# Reading the interface between a minibinder and a DUF306 protein

The target was a DUF306 domain-containing protein from Hyphomicrobiales, possibly one domain of a longer chain, and the binder was a 64-residue minibinder.

Target sequence: MIRRLGYAVILAAMAAPMLMPSDALAQRRQQMPSREELGTSQSAPIQQQEKNFPLGASWTAVSLNGKPIADRRATLQVDGNLRGTGFGGCNTFSAAAYPLRAQGFAVGPLALTKRTCDKGLSEFERSFLTALRATQKWDLVEGKLVLRGGAGELRFDRAL

Starting binder sequence: GEEFYAFEDEEEREERIRQFRRFLRRVLEDLESNKITDPKYYRKMLKEMREYMREFYKQLEKEQ

Co-folded model of the target and the binder:
């Protein structure tokens, strides 16, 4: 049903006036199917194209709040059952991870393994998981997954 | 599993329940707004949410 918007009435014809030198006069030029058929492309609504969240892909975090992640490893995968899993630097984690309309994103409560790591790694993991849990929007920018929300921004590269 | 986490005090349990409720509210609001525009997505999300709810409450019972 929604595909009616993909009902391709080719509307580029209006750019053709230049192609009608003085001849014709009439009409071809005009051949513009006119606008009447559309009445309003004009008024063409601003369409927000929705991207598809890449389920099943594995992602490696490369920045947190604009700072490159070096010497740490954090990952995320969201499978077809909308379960997010990954490594936070010290522990593995899982949670519901739901891509929503308008590129929204919702993460449920996290479950983690109970490993103890050094202070620096534990602090990194806390920052990573805090940003992940607070995510509200997702985006794909040049092949990178971007998650943004109230506790910051994460950027990921697709894992090999 | 290895992600299993026992709550050691009532505050942690309550916080986890609050996070769960906030998550559910956000998903339910999205589902209602999308029922007509993407019914296949709506049905898939509803199914996954029901399964997740069942598992979450089952986990809470085991941790009491």
């Amino acid at each position: 049903m929604i595909r009616r918007l993909g009902y391709a009435v080719i509307l580029a014809a209006m750019a053709a006036p230049m192609l009608m030198p003085s001849d014709a006069l009439a009409q071809r030029r005009q051949q513009m199917p006119s606008r009447e058929e559309l009445g309003t492309s004009q008024s063409a609504p601003i369409q927000q194209q929705e991207k598809n969240f890449p389920l099943g892909a594995s992602w490696t975090a490369v920045s947190l709040n604009g700072k490159p992640i070096a010497d740490r490893r954090a990952t995320l995968q969201v499978d077809g059952n909308l379960r997010g899993t990954g490594f936070g630097g010290c522990n593995t984690f899982s949670a519901a991870a739901y891509p929503l309309r308008a590129q929204g994103f919702a993460v449920g409560p996290l479950a983690l393994t109970k490993r103890t790591c050094d202070k620096g790694l534990s602090e990194f993991e806390r920052s990573f998981l805090t940003a992940l849990r607070a995510t509200q929007k997702w985006d794909l920018v040049e092949g990178k997954l971007v998650l943004r929300g109230g506790a910051g921004e994460l950027r990921f590269d697709r894992a090999l | 599993g290895e992600e299993f986490y026992a709550f050691e005090d009532e505050e942690e349990r309550e916080e986890r329940i609050r996070q769960f409720r906030r998550f559910l509210r956000r998903v339910l609001e999205d589902l209602e707004s999308n029922k007509i525009t993407d019914p296949k997505y709506y049905r898939k999300m509803l199914k996954e949410m029901r399964e997740y709810m069942r598992e979450f409450y089952k986990q809470l019972e085991k941790e009491q």

The site centred on the target's strands carrying Ala96, Tyr98, Leu100, Arg101 and Ala106, with loop residues Leu82 and Pro109 to Lys114 alongside. It offered a largely nonpolar surface, along with backbone groups and positive charges for polar partners. The binder laid its first helix across the strands, with Phe23, Arg26, Val27 and Asp30 facing the target. Its second helix reached the target's Leu82, Ala96, Tyr98 and Pro109, and its N-terminal loop lay against the target's Ala111 and Lys114.

Every structure, gain, loss and neutral result here was estimated by computation rather than measured. Each variant was compared with the parent sequence, meaning the best design up to that point.

## 1. p.Arg26Tyr

The substitution p.Arg26Tyr gave a large predicted loss. In the first helix, Arg26 had rested against the target's Leu100, Ala106 and Gln136 while hydrogen bonding to the backbone of Phe105 and Gln136. Tyrosine made only a hydrogen bond to Gln136, and the binder shifted. Arginine combines a flexible, nonpolar stem with a tip rich in hydrogen-bond donors, and a rigid ring probably could not serve both purposes.

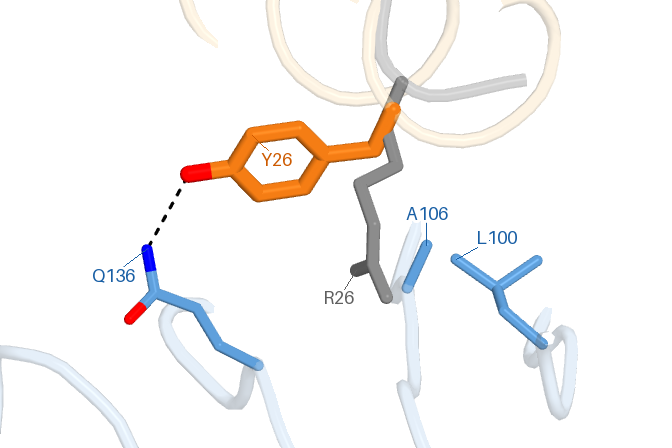
Close-up of p.Arg26Tyr near the target's Leu100, Ala106 and Gln136, with the old side chain gray, the new one orange and target residues blue. Throughout, dashed lines are the polar contacts of just the one model drawn; only those that persist from model to model count as bonds in the text.

## 2. p.Val27Leu + p.Tyr41Ile

Together, p.Val27Leu + p.Tyr41Ile produced a large predicted loss. Val27 had touched the target's Tyr98, while Tyr41, in the second helix, had only grazed its Pro99, Leu100 and Arg101. The variant could not be placed reliably on the target, so there were no new contacts to interpret and neither substitution could be singled out.

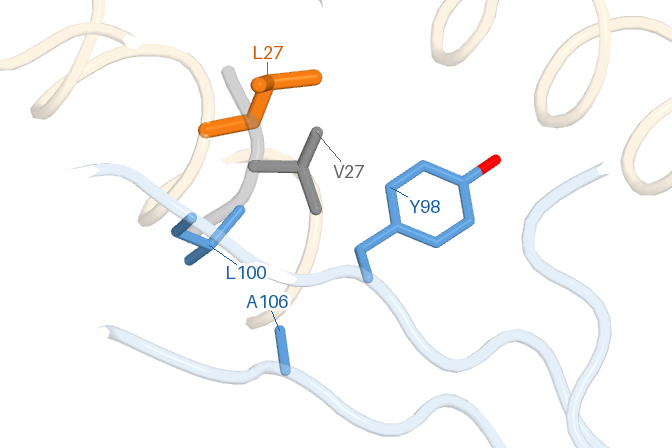
The p.Val27Leu substitution overlaid on the parent complex, near the target's Tyr98, Leu100 and Ala106.

## 3. p.Met49Asn

A large predicted loss followed p.Met49Asn. Both methionine and asparagine made only marginal contact with the target's Tyr98, and the binder's Gln19 even gained a contact with the target's Arg133, so the interface did not explain the result. Asparagine is polar and a poor helix former, and it may have disturbed the second helix or its fit against the first.

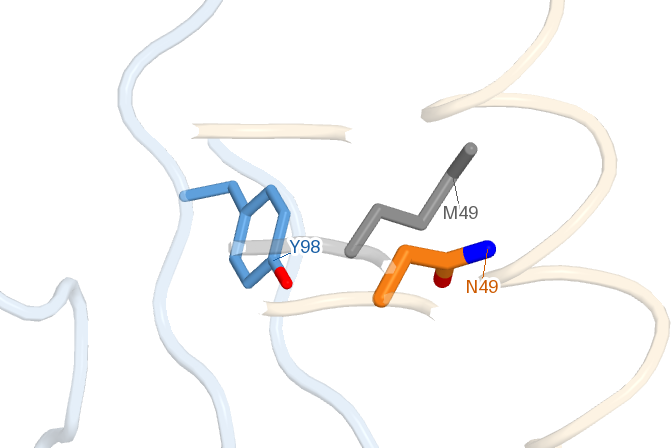
Position 49 with p.Met49Asn, beside the target's Tyr98.

## 4. p.Val27Ile

With p.Val27Ile, the outcome was a predicted loss. Isoleucine kept valine's contact with the target's Tyr98 and also reached its Leu100. Elsewhere, the binder's Phe4 and Glu48 picked up the target's Ala111 and Tyr98, respectively. More contacts therefore did not mean a better design. One possible reading was that valine already filled the space comfortably and extra bulk strained the fit.

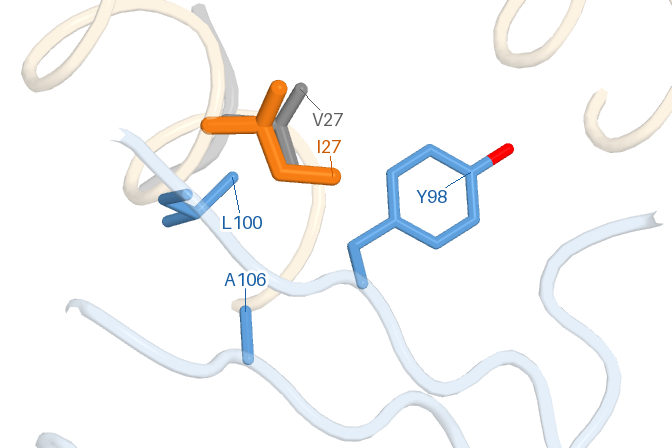
The p.Val27Ile substitution among the target's Tyr98, Leu100 and Ala106.

## 5. p.Phe23Ile + p.Met49Ser

The pair p.Phe23Ile + p.Met49Ser led to a large predicted loss. The Phe23 ring had covered the target's Ala96, Tyr98, Ala106, Val107 and Gly108, whereas isoleucine reached only Ala106. Ser49 did touch the target's Tyr98, but the binder moved, its Arg26 lost the backbone hydrogen bonds, and its Asp30 left the target's Leu100.

Small residues such as alanine and glycine leave a shallow surface that suits a broad ring. Removing that ring was a plausible cause, but replacing Met49 had already been costly by itself in variant 3.

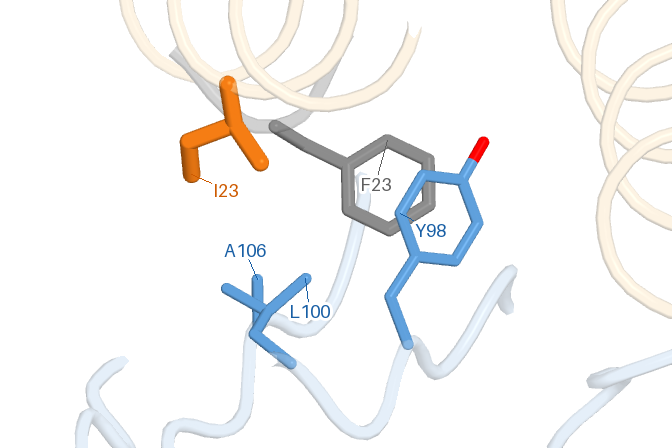
Close-up of p.Phe23Ile with the target's Tyr98, Leu100 and Ala106.

## 6. p.Ser33Leu

The substitution p.Ser33Leu brought a predicted gain. Ser33, toward the end of the first helix, had made no lasting contact, but leucine lay against the target's Arg101. Leucine favors helices and can cover the nonpolar stem of an arginine, and either property could have helped.

The binder also resettled. Its Phe23 reached the target's Ala97 and its Tyr41 hydrogen bonded to the target's Tyr98. In exchange, Arg26 gave up its bond to the target's Gln136 backbone, and Asn34 no longer nestled against Arg101. This variant became the parent sequence.

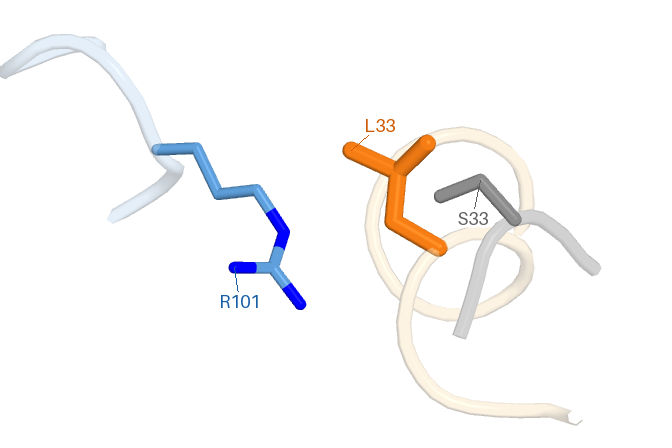
The p.Ser33Leu substitution next to the target's Arg101.

## 7. p.Val27His + p.Glu48Asp

Combining p.Val27His + p.Glu48Asp resulted in a large predicted loss. In the parent sequence, Val27 met the target's Tyr98, and Glu48 in the second helix met its Asn81 and Leu82. No dependable arrangement emerged for the variant. A polar ring might have suited valine's nonpolar surroundings poorly, and aspartate has less reach than glutamate, but these remained untested possibilities.

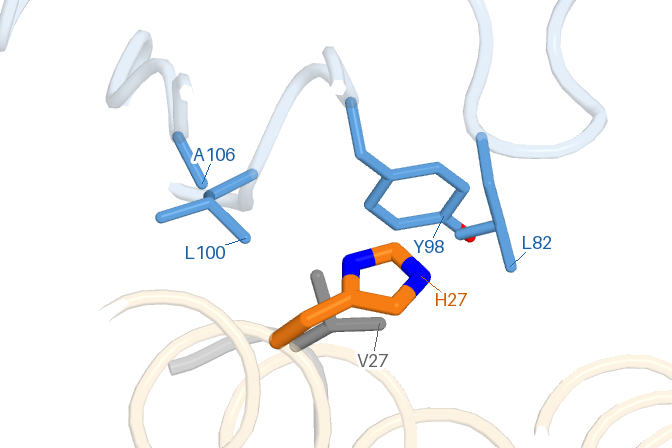
The p.Val27His substitution overlaid on the parent complex, with the target's Leu82, Tyr98, Leu100 and Ala106.

## 8. p.Val27Trp + p.Glu55Asp

For p.Val27Trp + p.Glu55Asp, the predicted loss was large. Tryptophan touched the target's Leu82 as well as Tyr98, while position 55 stayed clear of the target in both forms. The binder shifted, and its Asp30 gained a salt bridge to the target's Arg101 as its Phe23 lost Ala97. Crowding at position 27 would fit the earlier variants there, although aspartate could also have weakened the second helix.

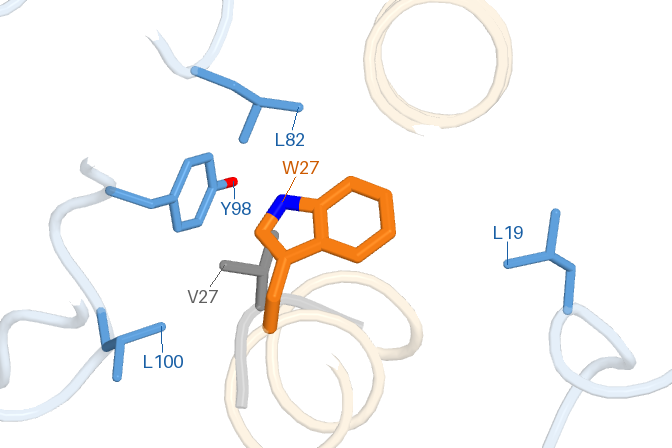
Close-up of p.Val27Trp with the target's Leu19, Leu82, Tyr98 and Leu100.

## 9. p.Glu2Ile + p.Tyr5Phe

The substitutions p.Glu2Ile + p.Tyr5Phe were predicted to be roughly neutral. Both lay in the N-terminal loop. Glu2 had brushed the target's Thr113 and Lys114, whereas isoleucine met Ser94. Position 5 exchanged the target's Leu110 and Ala111 for Lys114 as the binder moved. The loop seemed able to trade one set of contacts for another, and the parent sequence was kept.

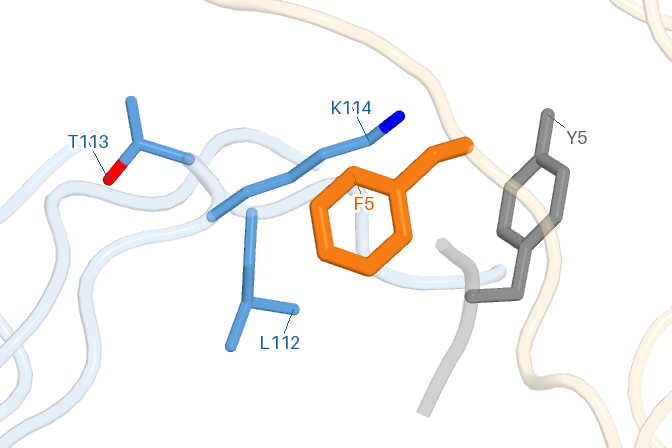
The p.Tyr5Phe substitution beside the target's Leu112, Thr113 and Lys114.

## 10. p.Phe23Tyr + p.Glu51Val

A predicted loss came with p.Phe23Tyr + p.Glu51Val. Tyrosine covered most of phenylalanine's patch but missed the target's Ala97, and position 51 had no persistent contact before or after. As the binder shifted, its Arg16 left the target's Pro109 and its Glu2 found new partners. The added hydroxyl may have been awkward on a nonpolar surface, though valine's low helix preference offered another explanation.

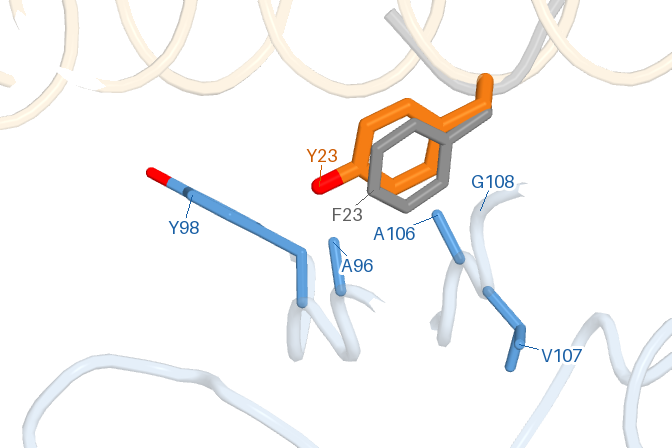
Close-up of p.Phe23Tyr over the target's Ala96, Tyr98, Ala106, Val107 and Gly108.

## 11. p.Asp38Glu + p.Phe56Trp

The pair p.Asp38Glu + p.Phe56Trp gave a predicted gain. Asp38, in the loop between the helices, had lacked a regular partner, while the longer glutamate touched the target's Arg28. In the second helix, tryptophan kept phenylalanine's contact with the target's Pro109. The binder adjusted, and its Asp30 formed a salt bridge with the target's Arg101.

Aromatic faces sit well against proline, so a larger ring may have helped, as may an acidic group near arginine. Neither substitution was tested alone. Both joined Leu33 in the new parent sequence.

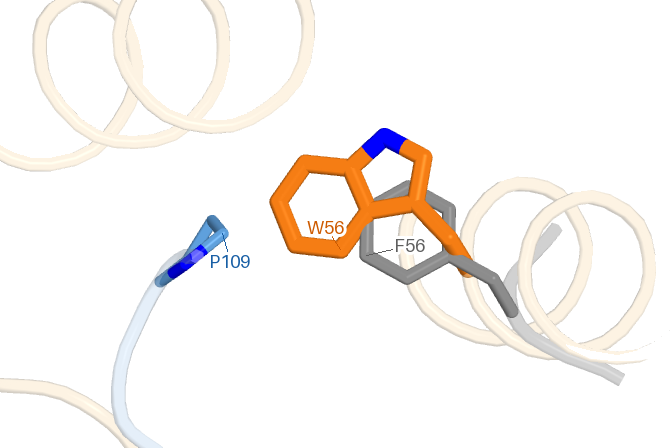
The p.Phe56Trp substitution against the target's Pro109.

## 12. p.Tyr5Leu + p.Arg26Ile

Introducing p.Tyr5Leu + p.Arg26Ile caused a predicted loss. Tyr5 had touched the target's Lys114 and shared a backbone hydrogen bond with its Leu112, whereas leucine simply leaned on Leu112. Ile26 retained the target's Leu100 but, having no side-chain donor, lost the bond to the Phe105 backbone. The binder moved, and its Phe23 and Leu31 both left the target's Tyr98. As in variant 1, arginine's polar tip appeared useful, although the paired change left room for doubt.

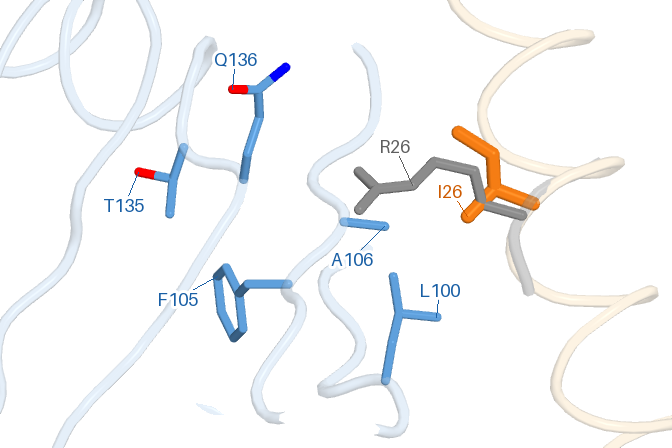
Close-up of p.Arg26Ile with the target's Leu100, Phe105, Ala106, Thr135 and Gln136.

## 13. p.Tyr52His

On its own, p.Tyr52His produced a large predicted loss. Tyr52 had extended from the second helix onto the target's Ala96, and with histidine there was no trustworthy placement of the binder. The smaller, more polar ring perhaps covered that surface poorly or supported the binder's fold less well. A modest-looking contact had evidently understated this residue's importance.

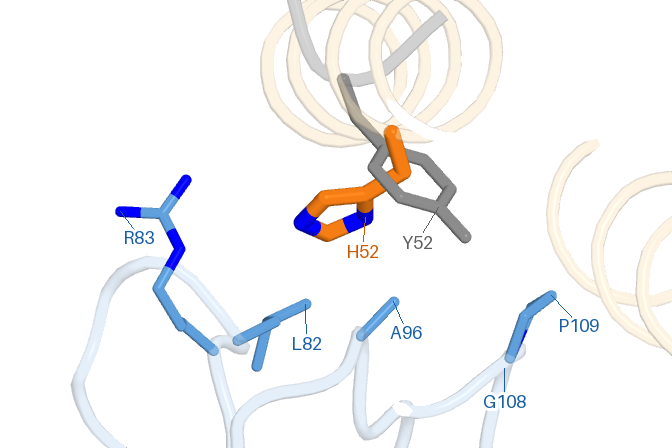
Position 52 with p.Tyr52His, near the target's Leu82, Arg83, Ala96, Gly108 and Pro109.

## 14. p.Phe23Tyr + p.Lys47Tyr

The combination p.Phe23Tyr + p.Lys47Tyr showed a large predicted loss. Tyr23 again missed the target's Ala97, and neither residue at position 47 engaged the target steadily. The displaced binder regained the bond from Arg26 to the target's Gln136 backbone, but Leu31 left the target's Tyr98, and Glu48 and Met49 left its Leu82. This result and variant 10 both cast suspicion on tyrosine at position 23, without isolating it.

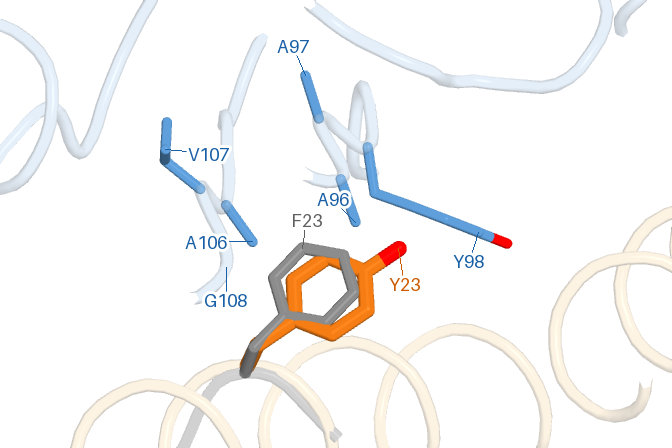
The p.Phe23Tyr substitution with the target's Ala96, Ala97, Tyr98, Ala106, Val107 and Gly108.

## 15. p.Glu3Thr

With p.Glu3Thr, there was essentially no predicted change. Glu3 had only skimmed the target's Leu112, and threonine made no regular contact. Although the binder shifted, this loop side chain seemed to contribute little, and the parent sequence stayed.

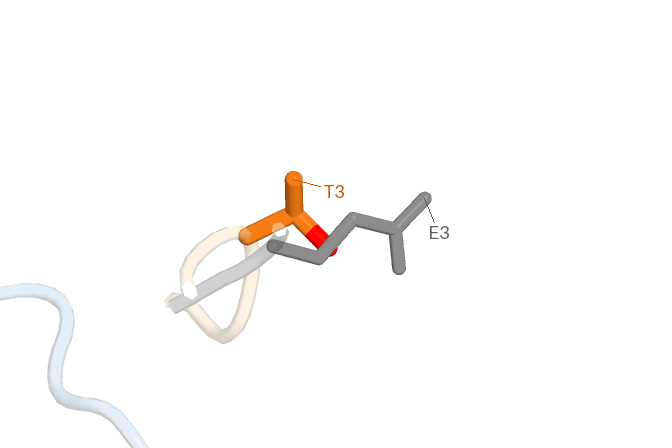
Close-up of p.Glu3Thr, with no target residue near enough to be drawn.

## 16. p.Tyr5Leu

Tested alone, p.Tyr5Leu was about neutral in the prediction. As in variant 12, the binder moved and leucine rested against the target's Leu112, replacing the backbone hydrogen bond there and the contact with Lys114. The substitution was not carried forward, but it was informative: on the same parent sequence, it pointed to p.Arg26Ile as the likely source of the loss in variant 12.

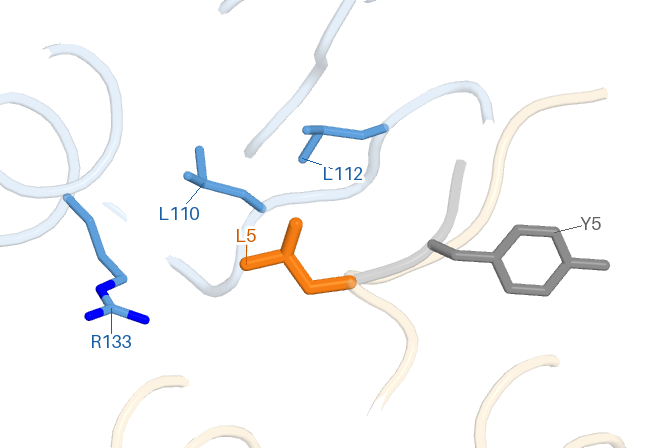
The p.Tyr5Leu substitution near the target's Leu110, Leu112 and Arg133.

## 17. p.Asp30Glu + p.Leu33Ile

A large predicted loss accompanied p.Asp30Glu + p.Leu33Ile. Asp30 had touched the target's Leu100 and held its Arg101 through both a backbone hydrogen bond and a salt bridge. Glutamate lost the salt bridge despite having the same charge, while Ile33 still touched Arg101. The binder shifted, its Lys44 lost hydrogen bonds to the target's Gly80 and Asn81, and its Glu48 left Asn81. The fit around Arg101 probably depended on side-chain length and branching, though the two effects could not be separated.

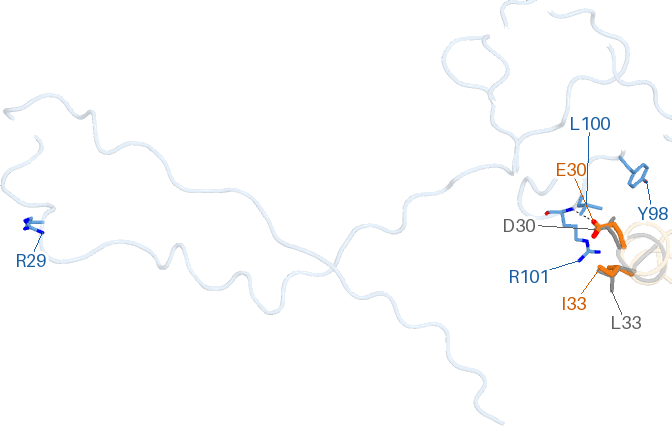
Close-up of p.Asp30Glu + p.Leu33Ile with the target's Arg29, Tyr98, Leu100 and Arg101.

## The resulting design

The best design was variant 11, carrying p.Ser33Leu + p.Asp38Glu + p.Phe56Trp. It showed a large predicted gain over the starting binder, and its interface was modelled with confidence.

Final binder sequence: GEEFYAFEDEEEREERIRQFRRFLRRVLEDLELNKITEPKYYRKMLKEMREYMREWYKQLEKEQ

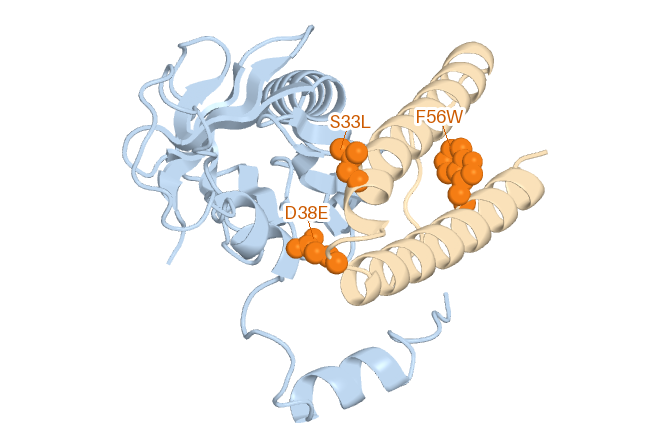
The whole final complex, with the target pale blue, the binder pale orange and the side chains that differ from the start as orange spheres.

## What this target wanted from a binder

The predictions favored a nonpolar centre of closely matched shape. The binder's Phe23 covered the target's strands around Ala96 and Ala106, its compact Val27 met Tyr98, and its Tyr52 lay over Ala96. Met49 finished against the target's Leu82, while Phe20 and Trp56 met Pro109.

Around that centre, they favored arginine at binder position 26 to bond with the target's Phe105 backbone, and a short aspartate at 30 with leucine at 33 to engage Arg101. The binder's Tyr41 and Lys44 added hydrogen bonds to the target's Tyr98 and its Gly80–Asn81 loop, respectively. Glu38 and Trp56 were supported only as a pair, and positions 2, 3 and 5 tolerated the changes tried.

The clearest things to avoid, on these predictions, were losing the arginine at 26, enlarging the side chain at 27, and placing a small polar residue at 49 or histidine at 52. Replacing Phe23 or altering the Asp30–Leu33 pair also looked unfavorable, though only from combined substitutions. Extra contacts alone were an unreliable guide to a predicted gain.